# Design review: a nanobody against an Acetobacter DUF736 domain-containing protein

Target sequence: MPRYQATLTRNQAGRYQGTVTDQHTGNQIEFPDCSKERKAGRWIVSGKSTTPSLPEWFLEMRSMGDGLFEITATEDRNFLIRFPECEPDEIDGQSGIIGWADDVQLIAARKERAA

Starting nanobody (VHH), numbered sequentially: EVQLLESGGGEVQPGGSLRLSCAASGFNFSTYDMSWYRQAPGKQREWVSTIKASGSTYYAESVKGRFTISRDNAKNTLYLQMSSLRAEDTAVYYCAAIEKFFSTTPSPPEDDMQYWGQGTLVTVKP

Modelled complex:
Amino acid sequence: MPRYQATLTRNQAGRYQGTVTDQHTGNQIEFPDCSKERKAGRWIVSGKSTTPSLPEWFLEMRSMGDGLFEITATEDRNFLIRFPECEPDEIDGQSGIIGWADDVQLIAARKERAA
Amino acid sequence: EVQLLESGGGEVQPGGSLRLSCAASGFNFSTYDMSWYRQAPGKQREWVSTIKASGSTYYAESVKGRFTISRDNAKNTLYLQMSSLRAEDTAVYYCAAIEKFFSTTPSPPEDDMQYWGQGTLVTVKP
Repeated sequence: MPRYQATLTRNQAGRYQGTVTDQHTGNQIEFPDCSKERKAGRWIVSGKSTTPSLPEWFLEMRSMGDGLFEITATEDRNFLIRFPECEPDEIDGQSGIIGWADDVQLIAARKERAA
Repeated sequence: EVQLLESGGGEVQPGGSLRLSCAASGFNFSTYDMSWYRQAPGKQREWVSTIKASGSTYYAESVKGRFTISRDNAKNTLYLQMSSLRAEDTAVYYCAAIEKFFSTTPSPPEDDMQYWGQGTLVTVKP
């Protein structure tokens, strides 16, 4: 079972919301107010986390054009979770995207290491 | 490379019928909502009909009861059966595609469409 799950949903009113879940602990990062924008001819959905007890995360989803999507979640330049090949699905009666990831990457340590 | 290629246009008498096709390639057709638009001479392009990935269909009021949209996911083809044609149906007809995740009901705004065909001309003779 992959450790992390990302979901992004669009309700009937056209509002977007996301969640990243650590499936081992059950902890969630919530992105309750994401917006859609077009960059370089592609749709991107992005938003900031609002969970009070956690540092701020930034979520971004982009269409890959083949019916699949990529989601990234980034915390304040320190951590990155990448969800490749996310699939569209119906989540609780809403249009949704689901992705899976096994690892979190440490960004700040990568910038400081010359390895 | 994504392609949408319309065909089936031509001249027809008032009250006649035509069937338009749109052959799609380069994307996963079954996960897209597909639409027909048309643009008459001197007018802005207007929405005609949408068929969602789920199979649900929607029509502009001006074509309800006369046009039928359908899709064949095995052939990656969108269709528009037009009947009881009138002079005001004369236009270039375009197919368009949007990923179902971004689509809205009954139709997405025209500016949200991700891919467009080149169009096929339908002329209803006076």

All structures and binding changes described here were computed by a predictive model rather than measured.

## 1. T31D+F101W

Mutant T31D+F101W was predicted to be affinity-lowering. It added a negative charge to CDR1 and enlarged an aromatic ring in CDR3. Neither it nor the starting design could be placed reliably on the target, so no contacts explained the decline. The starting design remained the parent.

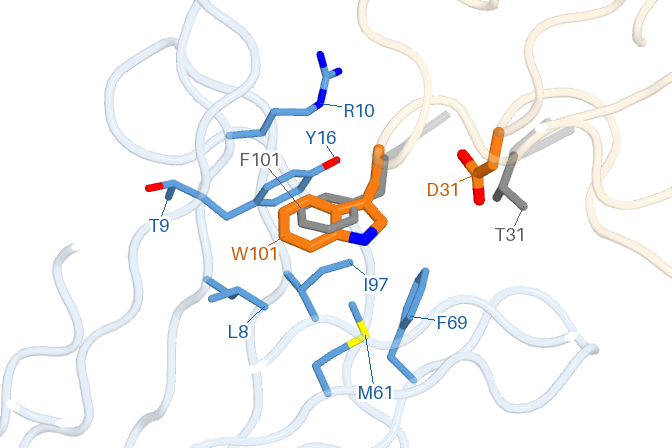
T31D and F101W near target R10, Y16 and F69, with old side chains in gray, new ones in orange and target residues in blue. The close-ups each come from a single predicted structure, whose polar contacts are dashed; the text counts only contacts that most of the models share.

## 2. D112S+Q114M

The predicted effect of D112S+Q114M on binding was favorable, and this mutant became the parent. The nanobody now took up a defined position, with two CDR3 residues against target W43: S112 touched it and made a backbone hydrogen bond, while M114 lay against both it and target F69. Flexible, nonpolar methionine plausibly suited these aromatic strand residues better than glutamine, although neither mutation was tested alone.

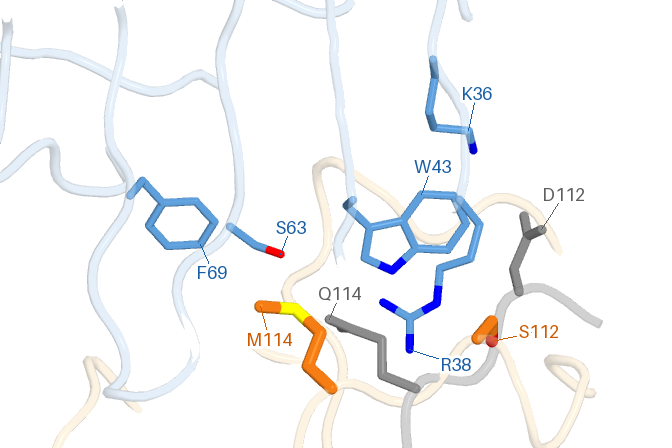
D112S and Q114M with target R38, W43 and F69.

## 3. E99M+M114L

With E99M+M114L, affinity for the target was expected to fall sharply. In the parent's CDR3, E99 rested on target F69 and P88, and M114 on target W43 and F69. The mutant had no dependable binding mode. Either losing the charge at 99 or introducing a branched side chain at 114 could have disturbed the fit around target F69.

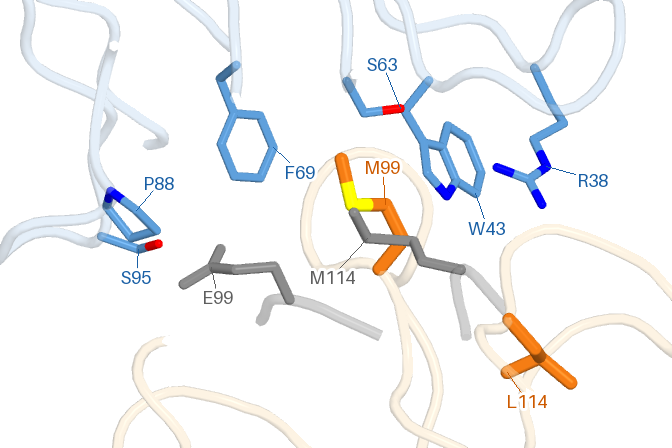
E99M and M114L overlaid on the parent's pose, with target W43, F69 and P88.

## 4. F102M+S112R

Mutant F102M+S112R was modelled as strongly affinity-lowering. Binder F102 had nestled among target K36, W43, M61 and F69, with a backbone hydrogen bond to K36, while binder S112 adjoined the same tryptophan. The mutant could not be placed with confidence. Removing the ring may have left this largely hydrophobic patch underfilled, and a long arginine may have crowded its edge.

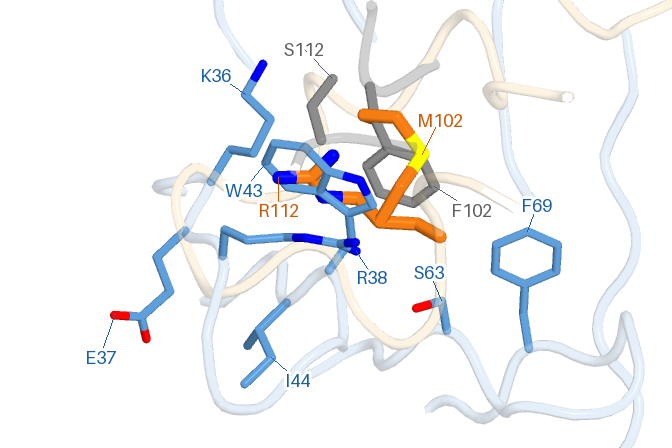
F102M and S112R overlaid on the parent's pose, with target K36, W43 and F69.

## 5. E99P+S103W

The computed effect of E99P+S103W on binding was highly unfavorable. Binder E99 had contacted target F69 and P88, and binder S103 had made a backbone hydrogen bond to target R10. No reliable complex remained. Proline restricts the backbone and tryptophan needs far more room than serine, so either might have distorted CDR3.

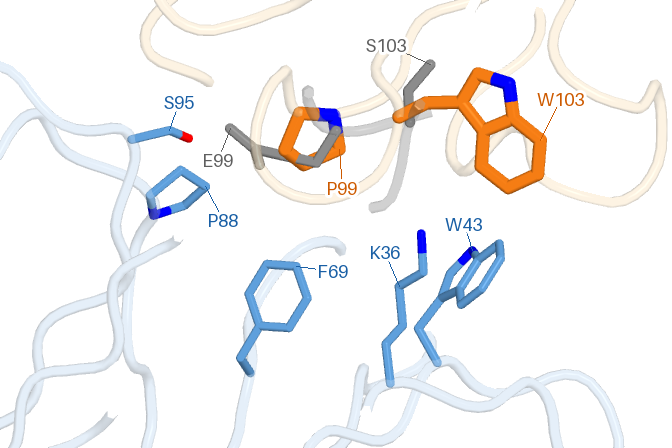
E99P and S103W with target K36, F69 and P88.

## 6. F101R+D111W

With F101R+D111W in the binder, predicted affinity dropped steeply. The parent's F101 lay against target L8, T9, R10, Y16, M61, S95, G96 and I97, with backbone hydrogen bonds to R10 and Y16. Binder D111 made a backbone hydrogen bond to target R38. The mutant's placement was uncertain. Arginine probably suited a partly nonpolar site beside target R10 poorly, though replacing the acid near target R38 could also have hurt.

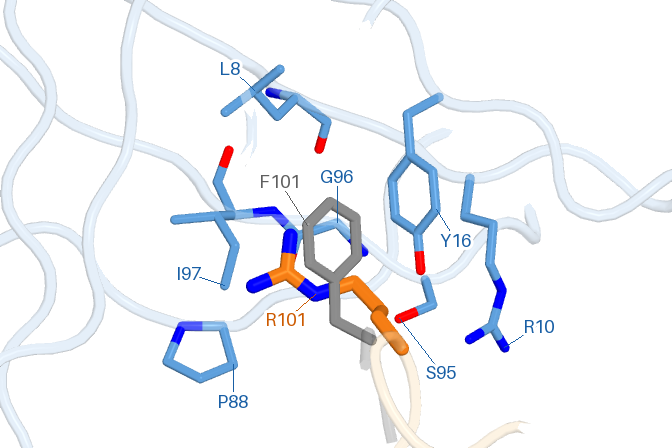
F101R overlaid on the parent's pose, with target L8, R10, Y16 and I97.

## 7. F102I+S112R

Mutant F102I+S112R was predicted to be strongly affinity-lowering. It had no well-defined position, whereas the parent's F102 and S112 had both met target W43. Isoleucine is hydrophobic but lacks phenylalanine's flat face. Because this mutant shared S112R with mutant 4, however, arginine alone could have accounted for both results.

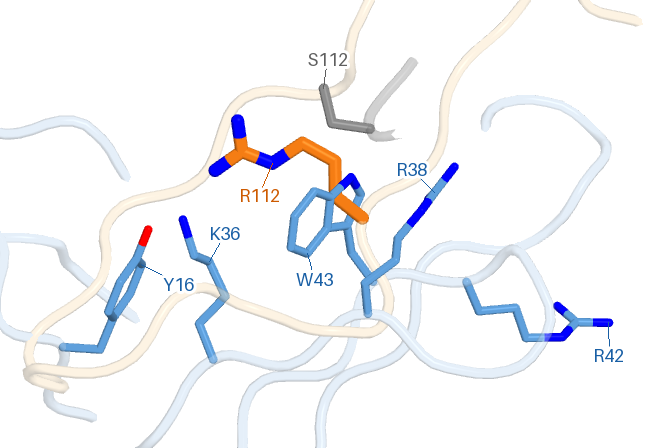
S112R overlaid on the parent's pose, with target K36, R38 and W43.

## 8. Y32I+S103R

For Y32I+S103R, the modelled effect on binding was very unfavorable. Binder Y32 in CDR1 had only grazed target F69, and binder S103 had bonded to target R10 through the backbone. The mutant lacked a trustworthy pose. Repulsion between the new arginine and target R10 was one possible cause, and altered loop support from position 32 was another.

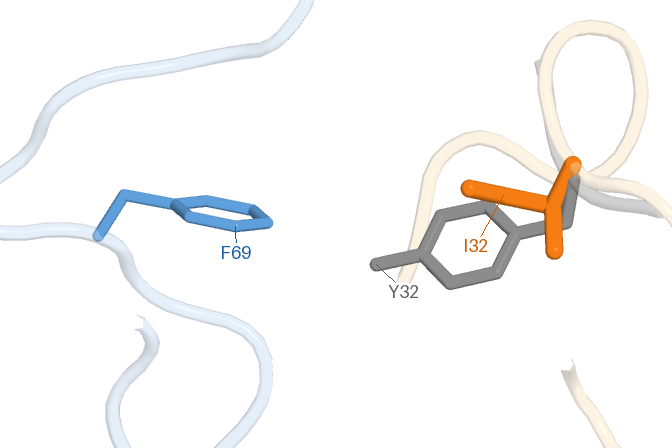
Y32I overlaid on the parent's pose, with target F69.

## 9. Y115V

When the binder carried Y115V, its expected affinity fell sharply. Y115, at the end of CDR3, had hydrogen-bonded to the backbone of G67 in a target loop. This mutation alone left the binding mode unresolved, suggesting that tyrosine's reach, ring or hydroxyl helped hold the nanobody in place.

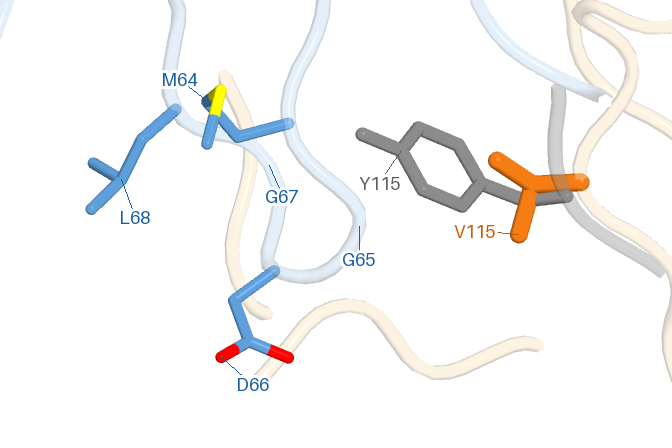
Y115V overlaid on the parent's pose, with target G65, D66 and G67.

## 10. T104D

Mutant T104D was modelled as strongly affinity-enhancing and became the parent, retaining D112S+Q114M. Threonine at this CDR3 position had only brushed target R10 and K36, whereas aspartate formed salt bridges with both. The gain most likely came from placing a compact negative charge between two basic strand residues that CDR3 already held through backbone hydrogen bonds.

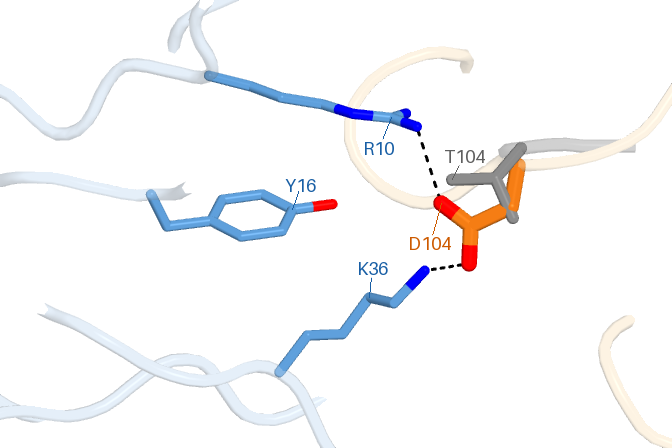
T104D with target R10, Y16 and K36.

## 11. E110P+S112D

The computed effect of E110P+S112D on binding was favorable, and both mutations were carried forward. Binder position 110 made no lasting target contact before or after. D112, a return to the starting residue, kept serine's packing and backbone hydrogen bond with target W43.

These contacts did not explain the gain. Proline may have stiffened CDR3, or aspartate may have complemented the basic surface nearby. Serine was evidently dispensable here, which pointed to Q114M as the likelier contributor in mutant 2.

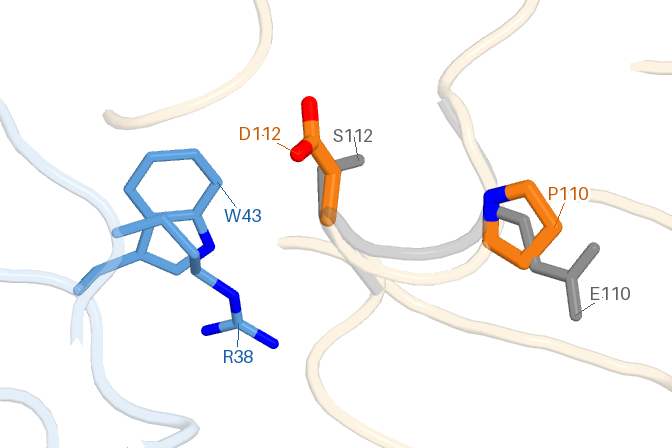
E110P and S112D with target R38 and W43.

## 12. T31D+F101L

With T31D+F101L, affinity was predicted to fall far below the parent's. Binder position 31 skimmed target P88 as either residue. L101 kept the backbone hydrogen bonds and some packing but no longer reached target L8, T9, M61 or G96. Binder K100 and F102 also lost their packing against target S95 and K36, respectively. Leucine probably underfilled the site, although T31D, also present in mutant 1, could have contributed.

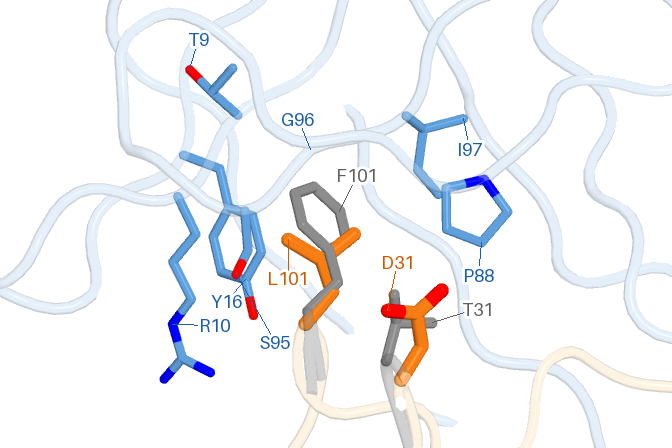
T31D and F101L with target R10, Y16, P88 and I97.

## 13. Y32F+S103E

Mutant Y32F+S103E was computed to be affinity-lowering. Without its hydroxyl, binder residue 32 lost its faint contacts with target G67 and F69, while E103 preserved the backbone hydrogen bond to target R10. Binder Y115, which in this parent also leaned on target G65, lost that contact. Glutamate gained no salt bridge, and a looser fit along the target loop may have explained the decline.

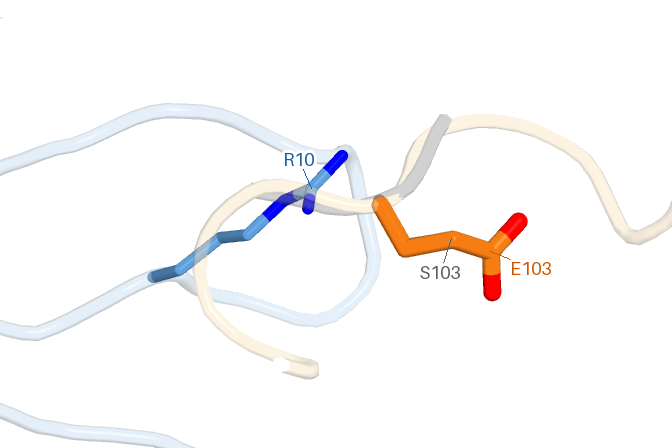
S103E with target R10.

## 14. I98L+M114D

The predicted effect of I98L+M114D on binding was strongly unfavorable. Binder residue 98 stayed against target W43. D114 exchanged methionine's packing on target W43 and F69 for a salt bridge to target R38 and a hydrogen bond to W43, and binder K100 came away from target S95. The new polar bonds apparently could not repay the lost hydrophobic contact, though a cost from I98L was not excluded.

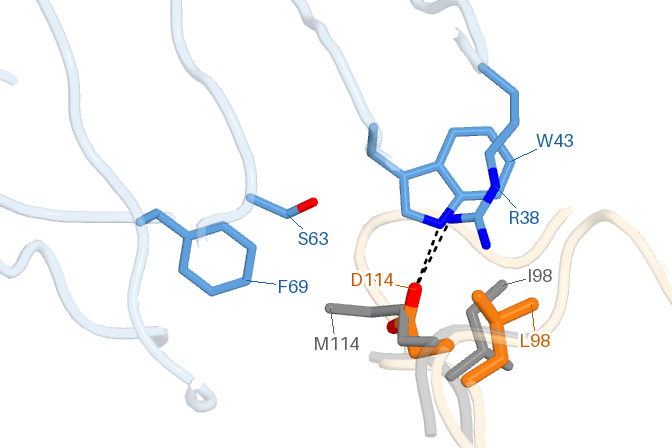
I98L and M114D with target R38, W43 and F69.

## 15. Y115S

With Y115S in the binder, modelled affinity dropped steeply. Tyrosine had lain against target G65 and bonded to the backbone of target G67, and without it the complex was poorly defined. Serine also has a hydroxyl but was presumably too short to deliver it to that loop.

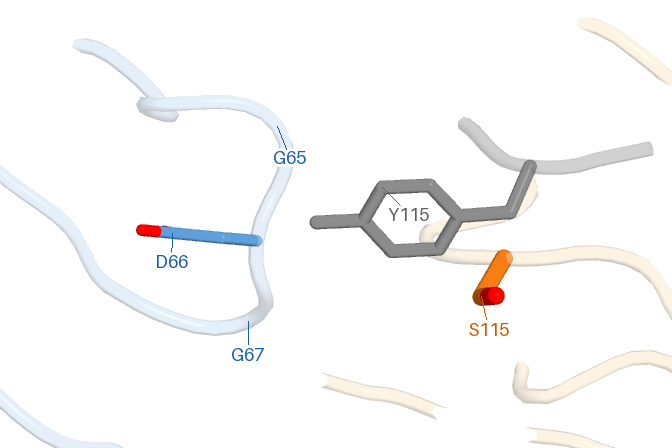
Y115S with target G65, D66 and G67.

## 16. S103K+Y115L

Mutant S103K+Y115L was predicted to be strongly affinity-lowering. Binder S103 had engaged target R10, and binder Y115 target G65 and G67, but the mutant had no convincing placement. Given mutants 9 and 15, losing tyrosine may have been enough, and lysine beside target R10 may have added repulsion.

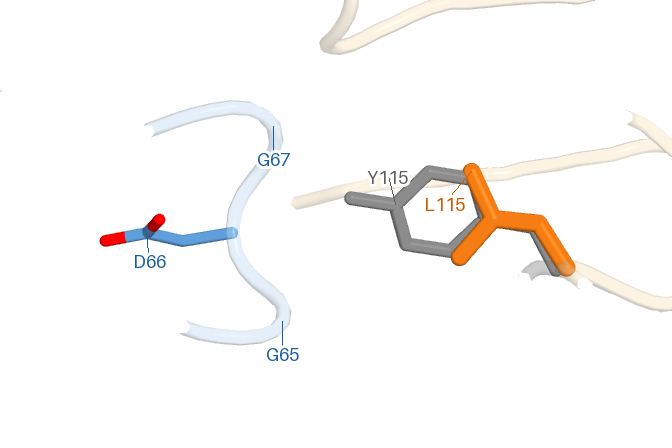
Y115L overlaid on the parent's pose, with target G65, D66 and G67.

## Final design and target preferences

Mutant 11 was the best design overall. It differed from the start by T104D+E110P+Q114M, with far better predicted binding and a confidently modelled interface.

Final sequence: EVQLLESGGGEVQPGGSLRLSCAASGFNFSTYDMSWYRQAPGKQREWVSTIKASGSTYYAESVKGRFTISRDNAKNTLYLQMSSLRAEDTAVYYCAAIEKFFSDTPSPPPDDMMYWGQGTLVTVKP

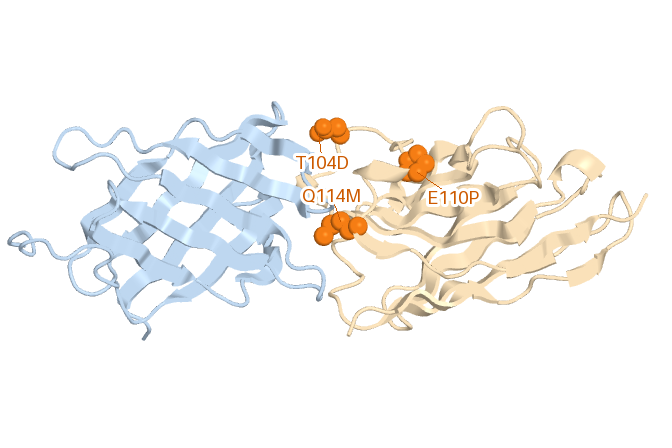
The final complex, with the target in pale blue, the binder in pale orange and side chains that differ from the start as orange spheres.

CDR3 carried nearly the whole interface, joined by framework V2 against target D66. The predictions favored phenylalanine at binder position 101 for the site around target Y16 and I97, aspartate at 104 between target R10 and K36, methionine at 114 on target W43 and F69, and tyrosine at 115 against target G65 and G67. They also supported keeping binder E99, F102 and a small residue at 103, along with the backbone hydrogen bonds from binder 111–113 to target R38 and W43. Only positions 104 and 115 were tested singly, so the other preferences were less certain.

The predictions disfavored shorter side chains at 115, as well as pairs that replaced either phenylalanine, put an acid at 31 or 114, or enlarged residue 103. Every mutant that added arginine or lysine fared much worse, consistent with a basic target surface that favored close hydrophobic packing and a well-placed negative charge.